# Substitutions in a minibinder against nucleoside-diphosphate kinase

Target, nucleoside-diphosphate kinase: MALQQTLVLIKPDGVARGLTGEITKRFERIGLKIVALKLVRVNMDHAKQHYTEDITERHGEKVRDNLLNFITEGPVVAMILEGVDAIANVRKIVGSTESKSASPGTIRGDFSHVSYSHADEKEIPVKNVIHASADETDAKNETALWFSIDEICDYKRTDECHVF

Starting binder, 89 residues: SEEADLHGDPDEDQQSIAFLRMLLRKDARKGTLSPDERRKSRRSLLFLLARQGRRAEVEAVATPEDRAAIAAGKGDPQAERVVRALRAN

Predicted structure:
């Protein structure tokens, strides 16, 4: 398997709850290399490049507005992680999209306190802490959207011969 | 991204499903959506559930109108997306 890069966003709820350090630690502990990392305020123009008008066409304006409001409500931590099978391994660490079904030890299982059914019952938007690129196509597009080439660092970790 | 429908992000799908469920429940209580908005929201919910293979939930959400459009298989772009997703999953 070749080395991959994948995008992770710690969403505004994860940042506001102070989870950035713990989340980042989990990725590094399994040997994934951070090759880009920044705390950013996402303006609406940038958010609209991530959540495009095709969402409105496919799912309606209210769905897109909800997504845009979430990503812009506060700063996000964006990072590119590099490693063998990084896309799949990052998604395994992140866990299920529904918090109540996520396994203990995953980010969503450990840090989400609101189930999707509970959020629906209370009529509040679900906030799920973290985004990770779904596949190789998404990873390529999202890393290019969120980082310029100058923000990506080439370096070696001291344990690369054991994990790559 | 323009390829989101082709490559779908399951995490974004589930977040949109949860939002659409909340939106439709609020509408059922308070009448917050126009008829067209309601239909589009419901059809989007059906599509996302179908894409995830959640057929029992598709059946639970679908109205008789939705089922008729799905059975027809043509003439309604929103229903056609649901049919394609059901066949693929």
């Amino acid at each position: 398997m070749a080395l991959q890069q994948t995008l992770v966003l710690i969403k505004p709820d994860g940042v506001a709850r102070g989870l950035t350090g713990e989340i980042t630690k989990r990725f590094e502990r399994i040997g994934l290399k951070i090759v880009a990392l920044k705390l950013v305020r996402v303006n609406m123009d940038h958010a609209k490049q991530h959540y495009t008008e095709d969402i409105t066409e496919r799912h309606g304006e209210k769905v897109r507005d909800n997504l845009l409001n979430f990503i812009t409500e506060g700063p996000v931590v964006a990072m590119i992680l590099e490693g063998v099978d990084a896309i799949a391994n990052v998604r395994k660490i992140v866990g299920s999209t529904e918090s109540k079904s996520a396994s203990p030890g995953t980010i969503r299982g450990d840090f989400s306190h609101v189930s999707y059914s509970h959020a629906d019952e209370k009529e509040i938007p679900v906030k799920n802490v973290i985004h990770a690129s779904a596949d190789e196509t998404d990873a390529k597009n999202e890393t290019a959207l969120w980082f310029s080439i100058d923000e990506i660092c080439d370096y070696k970790r001291t344990d690369e011969c054991h994990v790559f | 991204s323009e390829e989101a429908d082709l490559h779908g992000d399951p995490d974004e799908d589930q977040q949109s499903i949860a939002f659409l469920r909340m939106l439709l429940r609020k509408d059922a209580r308070k009448g917050t959506l126009s008829p067209d908005e309601r239909r589009k929201s419901r059809r989007s919910l059906l599509f996302l559930l179908a894409r995830q293979g959640r057929r029992a939930e598709v059946e639970a959400v679908a109205t008789p109108e939705d089922r008729a459009a799905i059975a027809a298989g043509k003439g309604d772009p929103q229903a056609e997306r649901v049919v394609r997703a059901l066949r693929a999953n």

The target site combines a helical region bearing R58, H59, K62 and V63, the basic residues R91 and R108, and loops carrying T97, E123 and V126. The binder meets it mainly through helices 1 and 2. All structures and changes in binding are computed, not measured. Each trial modifies the baseline, the best design so far, and its substitutions are carried forward only where stated.

## Trial 1: E12Q

Binder E12, in helix 1, only grazes target Y51 and H131. E12Q is predicted to be a neutral change. The glutamine rests against target L67, apparently with little net benefit.

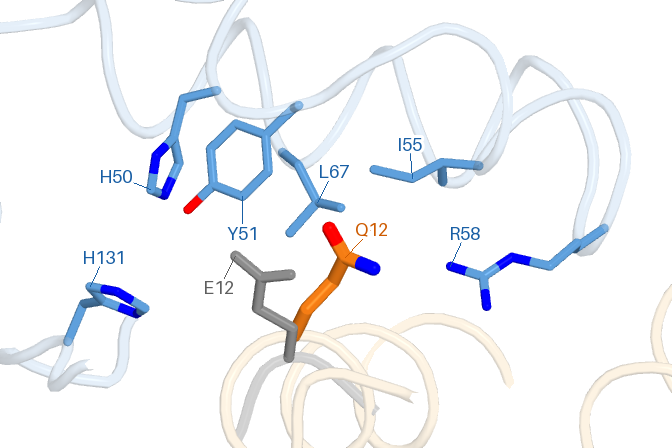
E12Q near target Y51, L67 and H131, with the old side chain gray, the new one orange and target residues blue. Here and below, any dashes link polar atoms that lie close in one sampled model; only those that persist from model to model count as bonds in the text.

## Trial 2: F19Y, K26W, R29Q

In helix 1, binder F19 lies against target K62, V63 and N66, while binder K26 touches target E123 and binder R29 forms a salt bridge with it. With these substitutions, predicted binding comes out far weaker than the baseline's. No reliable pose emerges, so contacts cannot explain the loss.

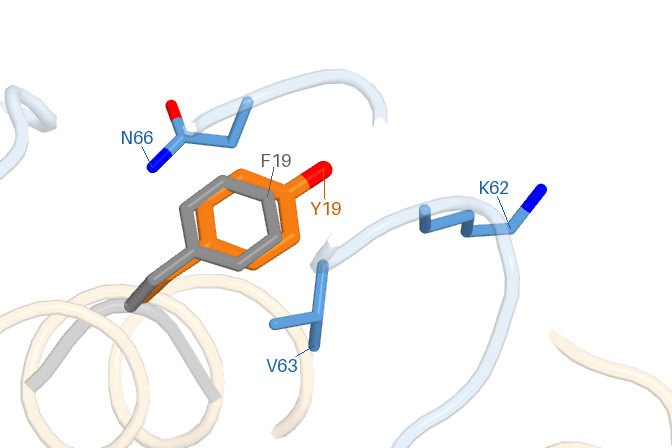
F19Y with target K62, V63 and N66.

## Trial 3: E3Q

Binder E3, in the N-terminal loop, makes no lasting target contact. The variant's affinity is estimated to be close to the baseline's. Glutamine is equally unengaged, which probably explains the result.

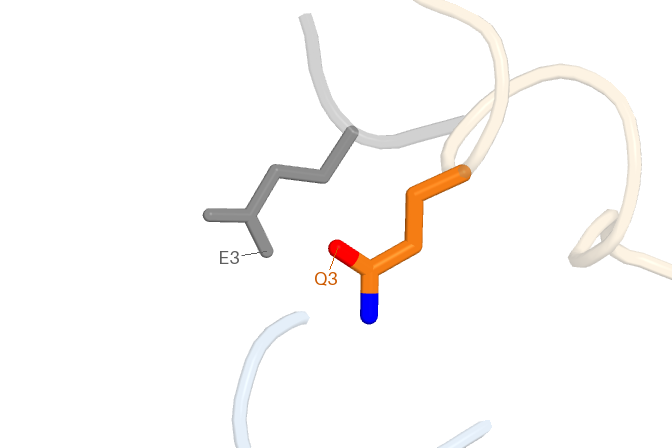
E3Q, with the old binder laid onto the new pose and no target residue near enough to draw.

## Trial 4: H7D, Q15D, F19Y

Binder loop residue H7 has no steady partner, Q15 hydrogen-bonds to target K11 and the V126 backbone, and binder F19 contacts target K62, V63 and N66. Modelled binding after these substitutions is on par with the baseline. Binder D15 instead meets target T97 and hydrogen-bonds to Y116, while binder Y19 keeps the phenylalanine's partners. Tyrosine thus seems tolerable, which points toward K26W or R29Q in trial 2.

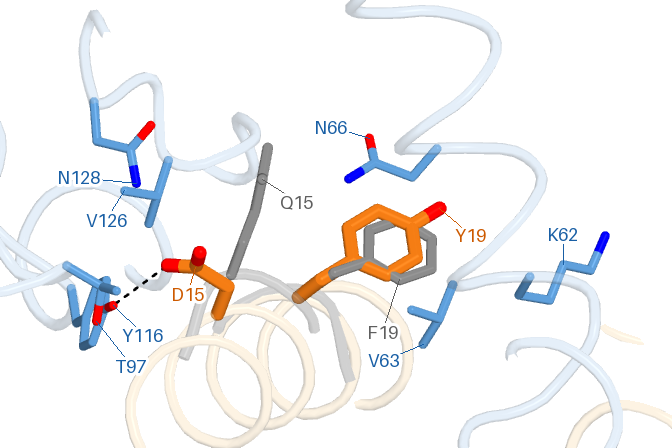
F19Y and Q15D with target K62, V63, N66, T97 and Y116.

## Trial 5: L20Y

Binder L20, in helix 1, sits against target V63. With L20Y applied, binding is expected to be greatly enhanced, and the variant becomes the baseline. Tyrosine retains that contact, leans on target H59 and hydrogen-bonds to its backbone, and the pose shifts. A ring tipped with a hydroxyl probably suits this spot by supplying both packing and a polar anchor.

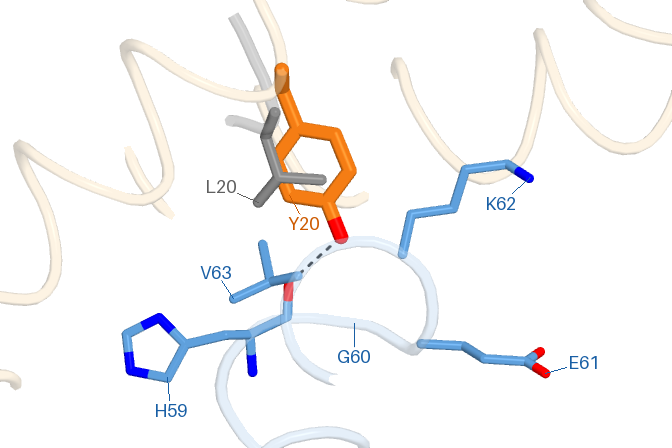
L20Y with target H59, G60 and V63.

## Trial 6: Q15M, S41D, L48I

Binder Q15 now contacts target T97 and Y116 and hydrogen-bonds to N128. In helix 2, binder S41 grazes target K62, and binder L48 grazes target R58 and H59. The prediction is an improvement, and all three substitutions are kept.

Binder M15 settles against target V126 and N128, the aspartate forms a salt bridge with target K62, and the isoleucine stays marginal. Binder D11 also gains salt bridges to target R91 and R108. Nonpolar packing and charge pairing may both contribute, but their effects are not separated.

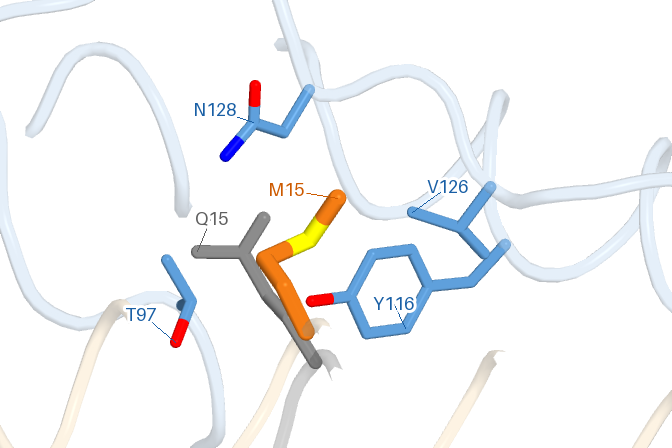
Q15M with target T97, Y116, V126 and N128.

## Trial 7: F19V, L23Q, R29Y

Binder F19 spans target K62, V63, N66 and P125, binder L23 brushes target K62, and binder R29 pairs with target E123. With these helix 1 substitutions, computed binding comes out far weaker than the baseline's. The pose shifts: valine reaches only target V63 and N66, glutamine meets target K62, and tyrosine finds no steady partner. The smaller side chain at 19 and the lost salt bridge are both plausible causes.

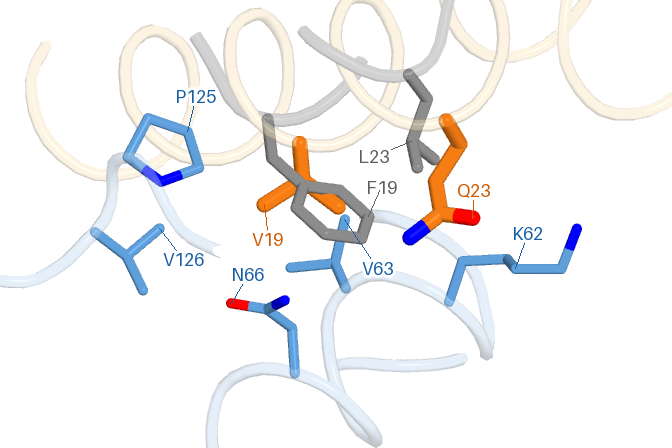
F19V and L23Q with target K62, V63, N66 and P125.

## Trial 8: D9S, D41E, R51Q

Binder D9, in the loop, and D41 form salt bridges with target R91 and K62, respectively, while binder R51 in helix 2 hydrogen-bonds to the target R58 backbone. The variant's affinity is estimated to be far below the baseline's. Glutamate preserves the bridge at 41, whereas serine and glutamine lose their predecessors' interactions, making those two the likelier causes.

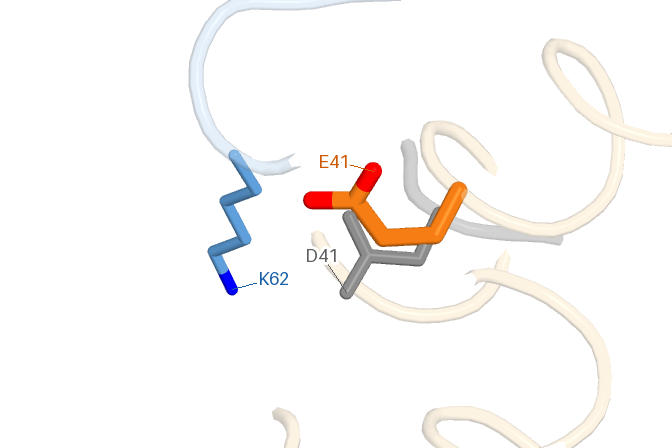
D41E with target K62.

## Trial 9: L6R, E12Q, S44N

Binder L6 in the loop and S44 in helix 2 lack steady contacts, while E12 now forms a salt bridge with target R58. Predicted binding after these substitutions is better than the baseline's, and all three are carried forward. Binder Q12 lies against target H59, and the other two only skim the surface. Elsewhere, the binder E3 backbone gains a hydrogen bond to target R58. Since E12Q alone is neutral in trial 1, the gain may depend on its companions or on the altered baseline.

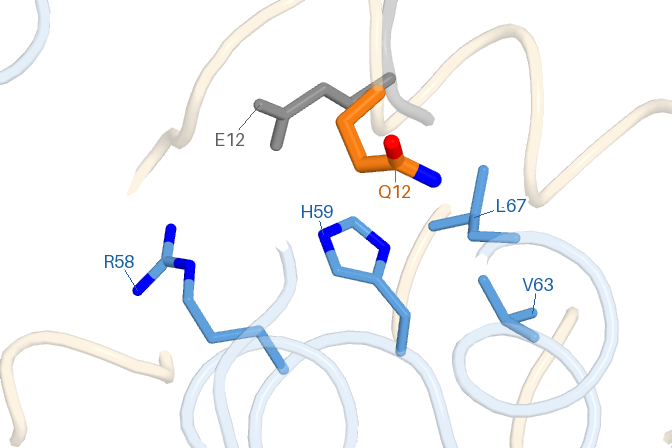
E12Q with target R58, H59, V63 and L67.

## Trial 10: D11Y, M15T, D41M

Binder D11, in helix 1, bridges target R91 and R108. Binder M15 contacts target T97, V126 and N128, and binder D41 pairs with target K62. With these substitutions applied, binding is expected to be greatly reduced. Tyrosine still touches target R108, methionine touches target K62, and threonine hydrogen-bonds to target Y116. These uncharged contacts probably cannot replace the salt bridges.

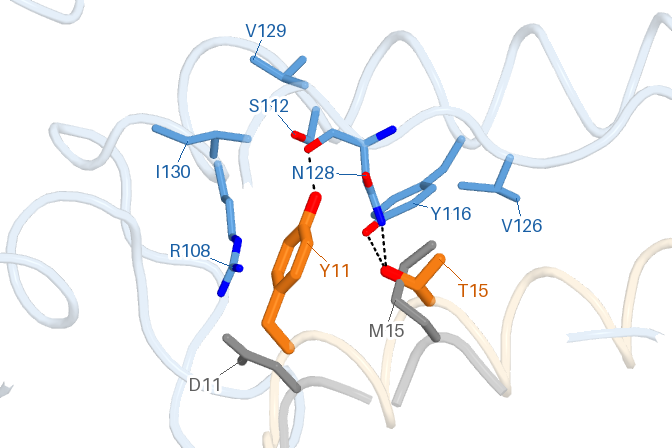
D11Y and M15T with target R108, Y116, V126 and N128.

## Trial 11: Q12E, M15Q, D41S

Binder Q12 contacts target H59, binder M15 lies along target T97, V126 and N128, and binder D41 pairs with target K62. Restoring the starting residues is a predicted setback. Glutamate regains its bridge to target R58 and glutamine hydrogen-bonds to target N128, but position 15 leaves target V126 and serine hardly reaches target K62. This fits the reading of trial 6 without isolating any position.

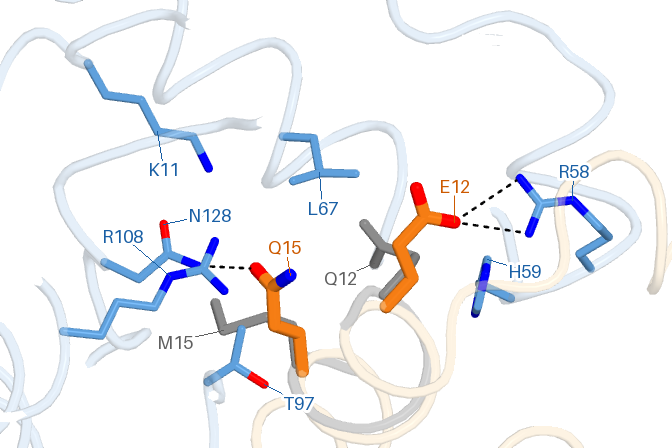
M15Q and Q12E with target R58, H59, T97 and N128.

## Trial 12: A4V, D11E, D41G

Binder loop residue A4 touches target E57, while binder D11 and D41 hold their salt bridges to target R91, R108 and K62. With these substitutions, modelled binding comes out far weaker than the baseline's. The variant cannot be placed reliably. Glycine may loosen helix 2, or glutamate may be too long at 11, but no contacts support either guess.

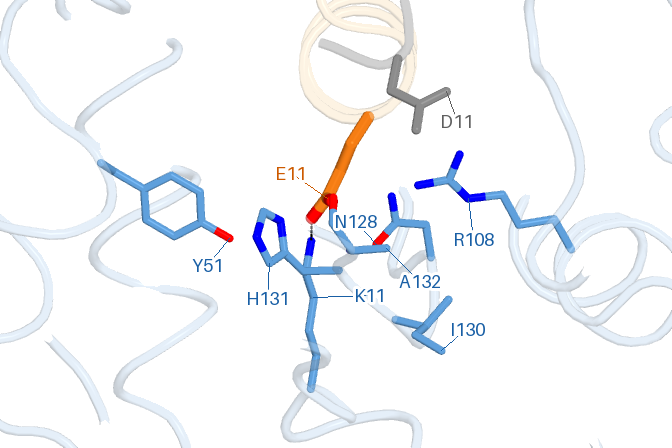
D11E with target K11, R108, N128 and H131.

## Trial 13: R29Q

Binder R29 forms a salt bridge with target E123. The R29Q variant's affinity is estimated to be lower than the baseline's. The shorter, neutral glutamine scarcely reaches that glutamate. Because this substitution stands alone, it suggests that the charge pair matters.

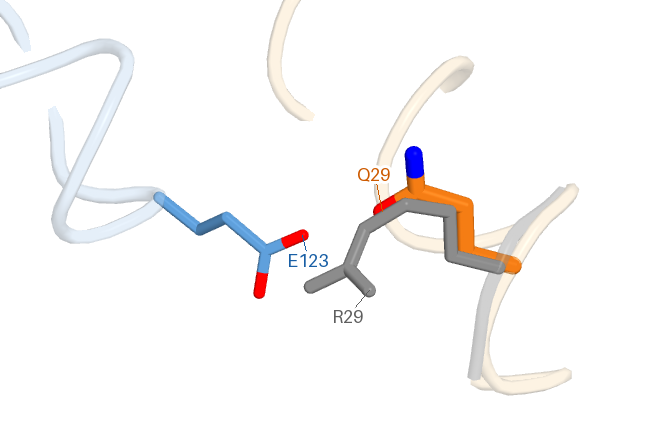
R29Q with target E123.

## Trial 14: D11S

Binder D11 pairs with target R91 and R108 and hydrogen-bonds through its backbone to target T97. Computed binding after D11S is worse than the baseline's. Serine keeps the backbone bond and adds hydrogen bonds to target T97 and R108, but forms no salt bridges. Polarity alone seems insufficient beside these arginines.

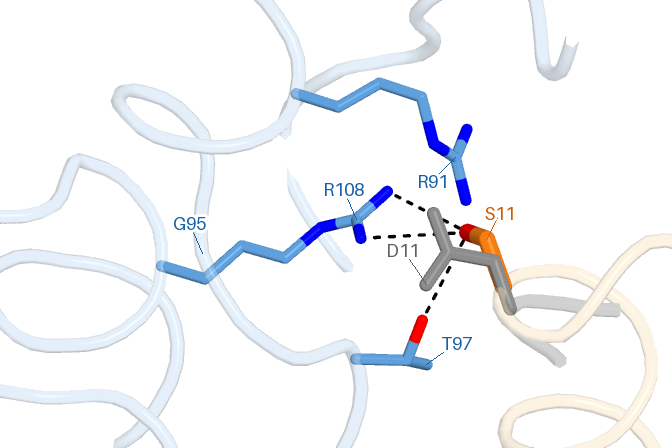
D11S with target R91, T97 and R108.

## Trial 15: E3K, D11Y, K30E

The binder E3 backbone bonds to target R58, binder D11 bridges target R91 and R108, and binder K30 in helix 1 pairs with target E123. With these substitutions applied, binding is expected to be reduced. The backbone bond survives, but tyrosine merely lies against target T97, R108 and N128, and binder E30 brings a like charge close to target E123. Poorer charge matching is the likely cost.

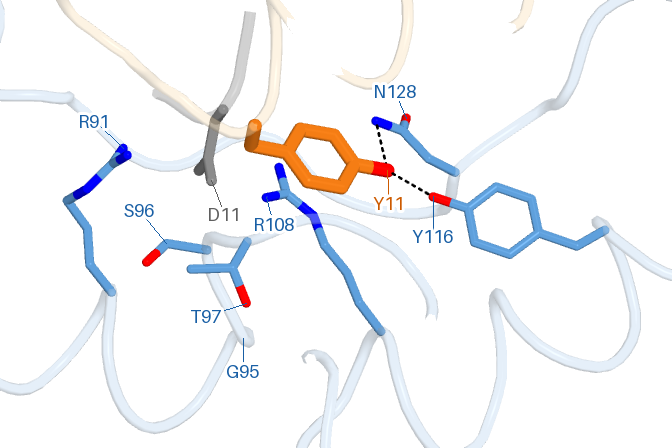
D11Y with target R91, T97, R108 and N128.

## Trial 16: A4T, F19I, F47W

Binder A4 touches target E57, binder F19 spans target K62, V63, N66 and P125, and binder F47 in helix 2 rests on target R58. The predicted result is a setback. Tryptophan keeps the contact with target R58, which threonine only brushes. Isoleucine, like valine earlier, loses target K62 and P125, suggesting that a branched side chain covers this surface less well than a ring.

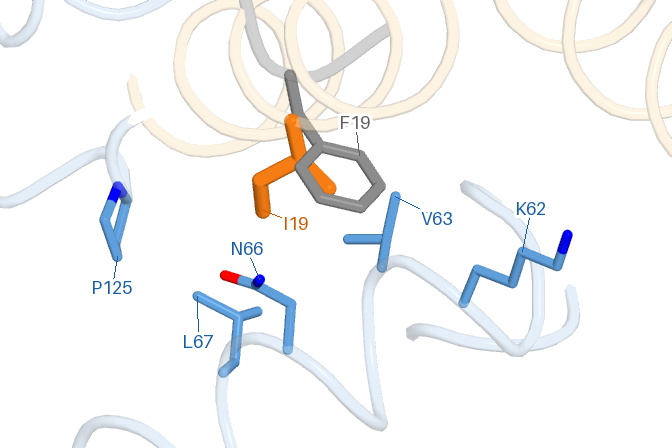
F19I with target K62, V63, N66 and P125.

## Trial 17: D41P

Binder D41 lies against target K62 in a salt bridge. With D41P, predicted binding comes out far weaker than the baseline's, and no dependable pose is found. Proline removes the charge and lacks a backbone amide hydrogen, so it may also disrupt helix 2.

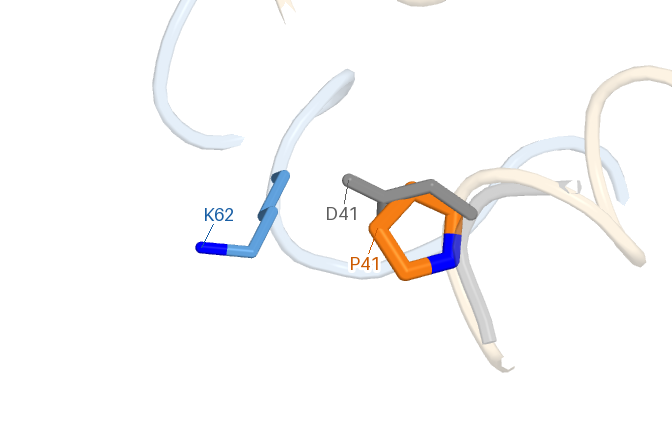
D41P with target K62.

## Trial 18: S16N, Y20R, K26L

In helix 1, binder S16 and Y20 both hydrogen-bond to target H59 and contact V63, while binder K26 touches target E123. The variant's affinity is estimated to be far lower than the baseline's. Its placement is too uncertain to reveal contacts. Disruption around target H59 is plausible, but no single substitution can be blamed.

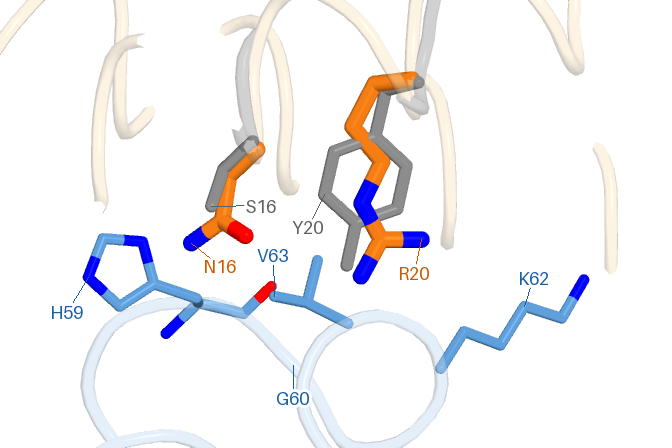
Y20R and S16N, with the variant laid onto the earlier design's pose, beside target H59, G60, K62 and V63.

## The resulting design

The best design is the one from trial 9: SEEADRHGDPDQDQMSIAFYRMLLRKDARKGTLSPDERRKDRRNLLFILARQGRRAEVEAVATPEDRAAIAAGKGDPQAERVVRALRAN

It carries L6R, E12Q, Q15M, L20Y, S41D, S44N and L48I. Its interface is modelled with confidence, and its predicted binding is far better than that of the starting design.

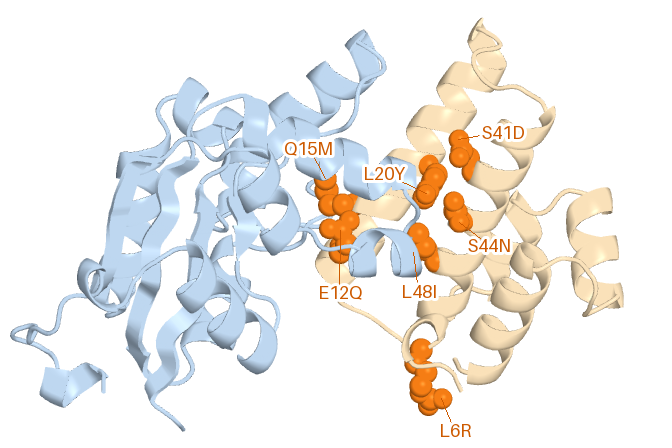
The final complex, with the target pale blue, the binder pale orange and side chains that differ from the start as orange spheres.

## What this target wants from a binder

The predictions favor a helix 1 with aromatic residues facing target H59 to N66. Tyrosine at binder position 20, which both packs and hydrogen-bonds, has the clearest support. Phenylalanine at 19 and methionine at 15, reaching target P125 and V126, also appear favorable, although that evidence comes from combined substitutions.

Around this core, the predictions favor complementary charges: binder aspartate 11 for target R91 and R108, binder aspartate 41 for target K62, and binder arginine 29 for target E123. Less direct evidence supports keeping binder D9, K30 and R51.

They disfavor neutralizing or reversing these charges and placing proline at 41 in helix 2. More tentatively, they also disfavor glycine at 41 and smaller branched side chains at 19.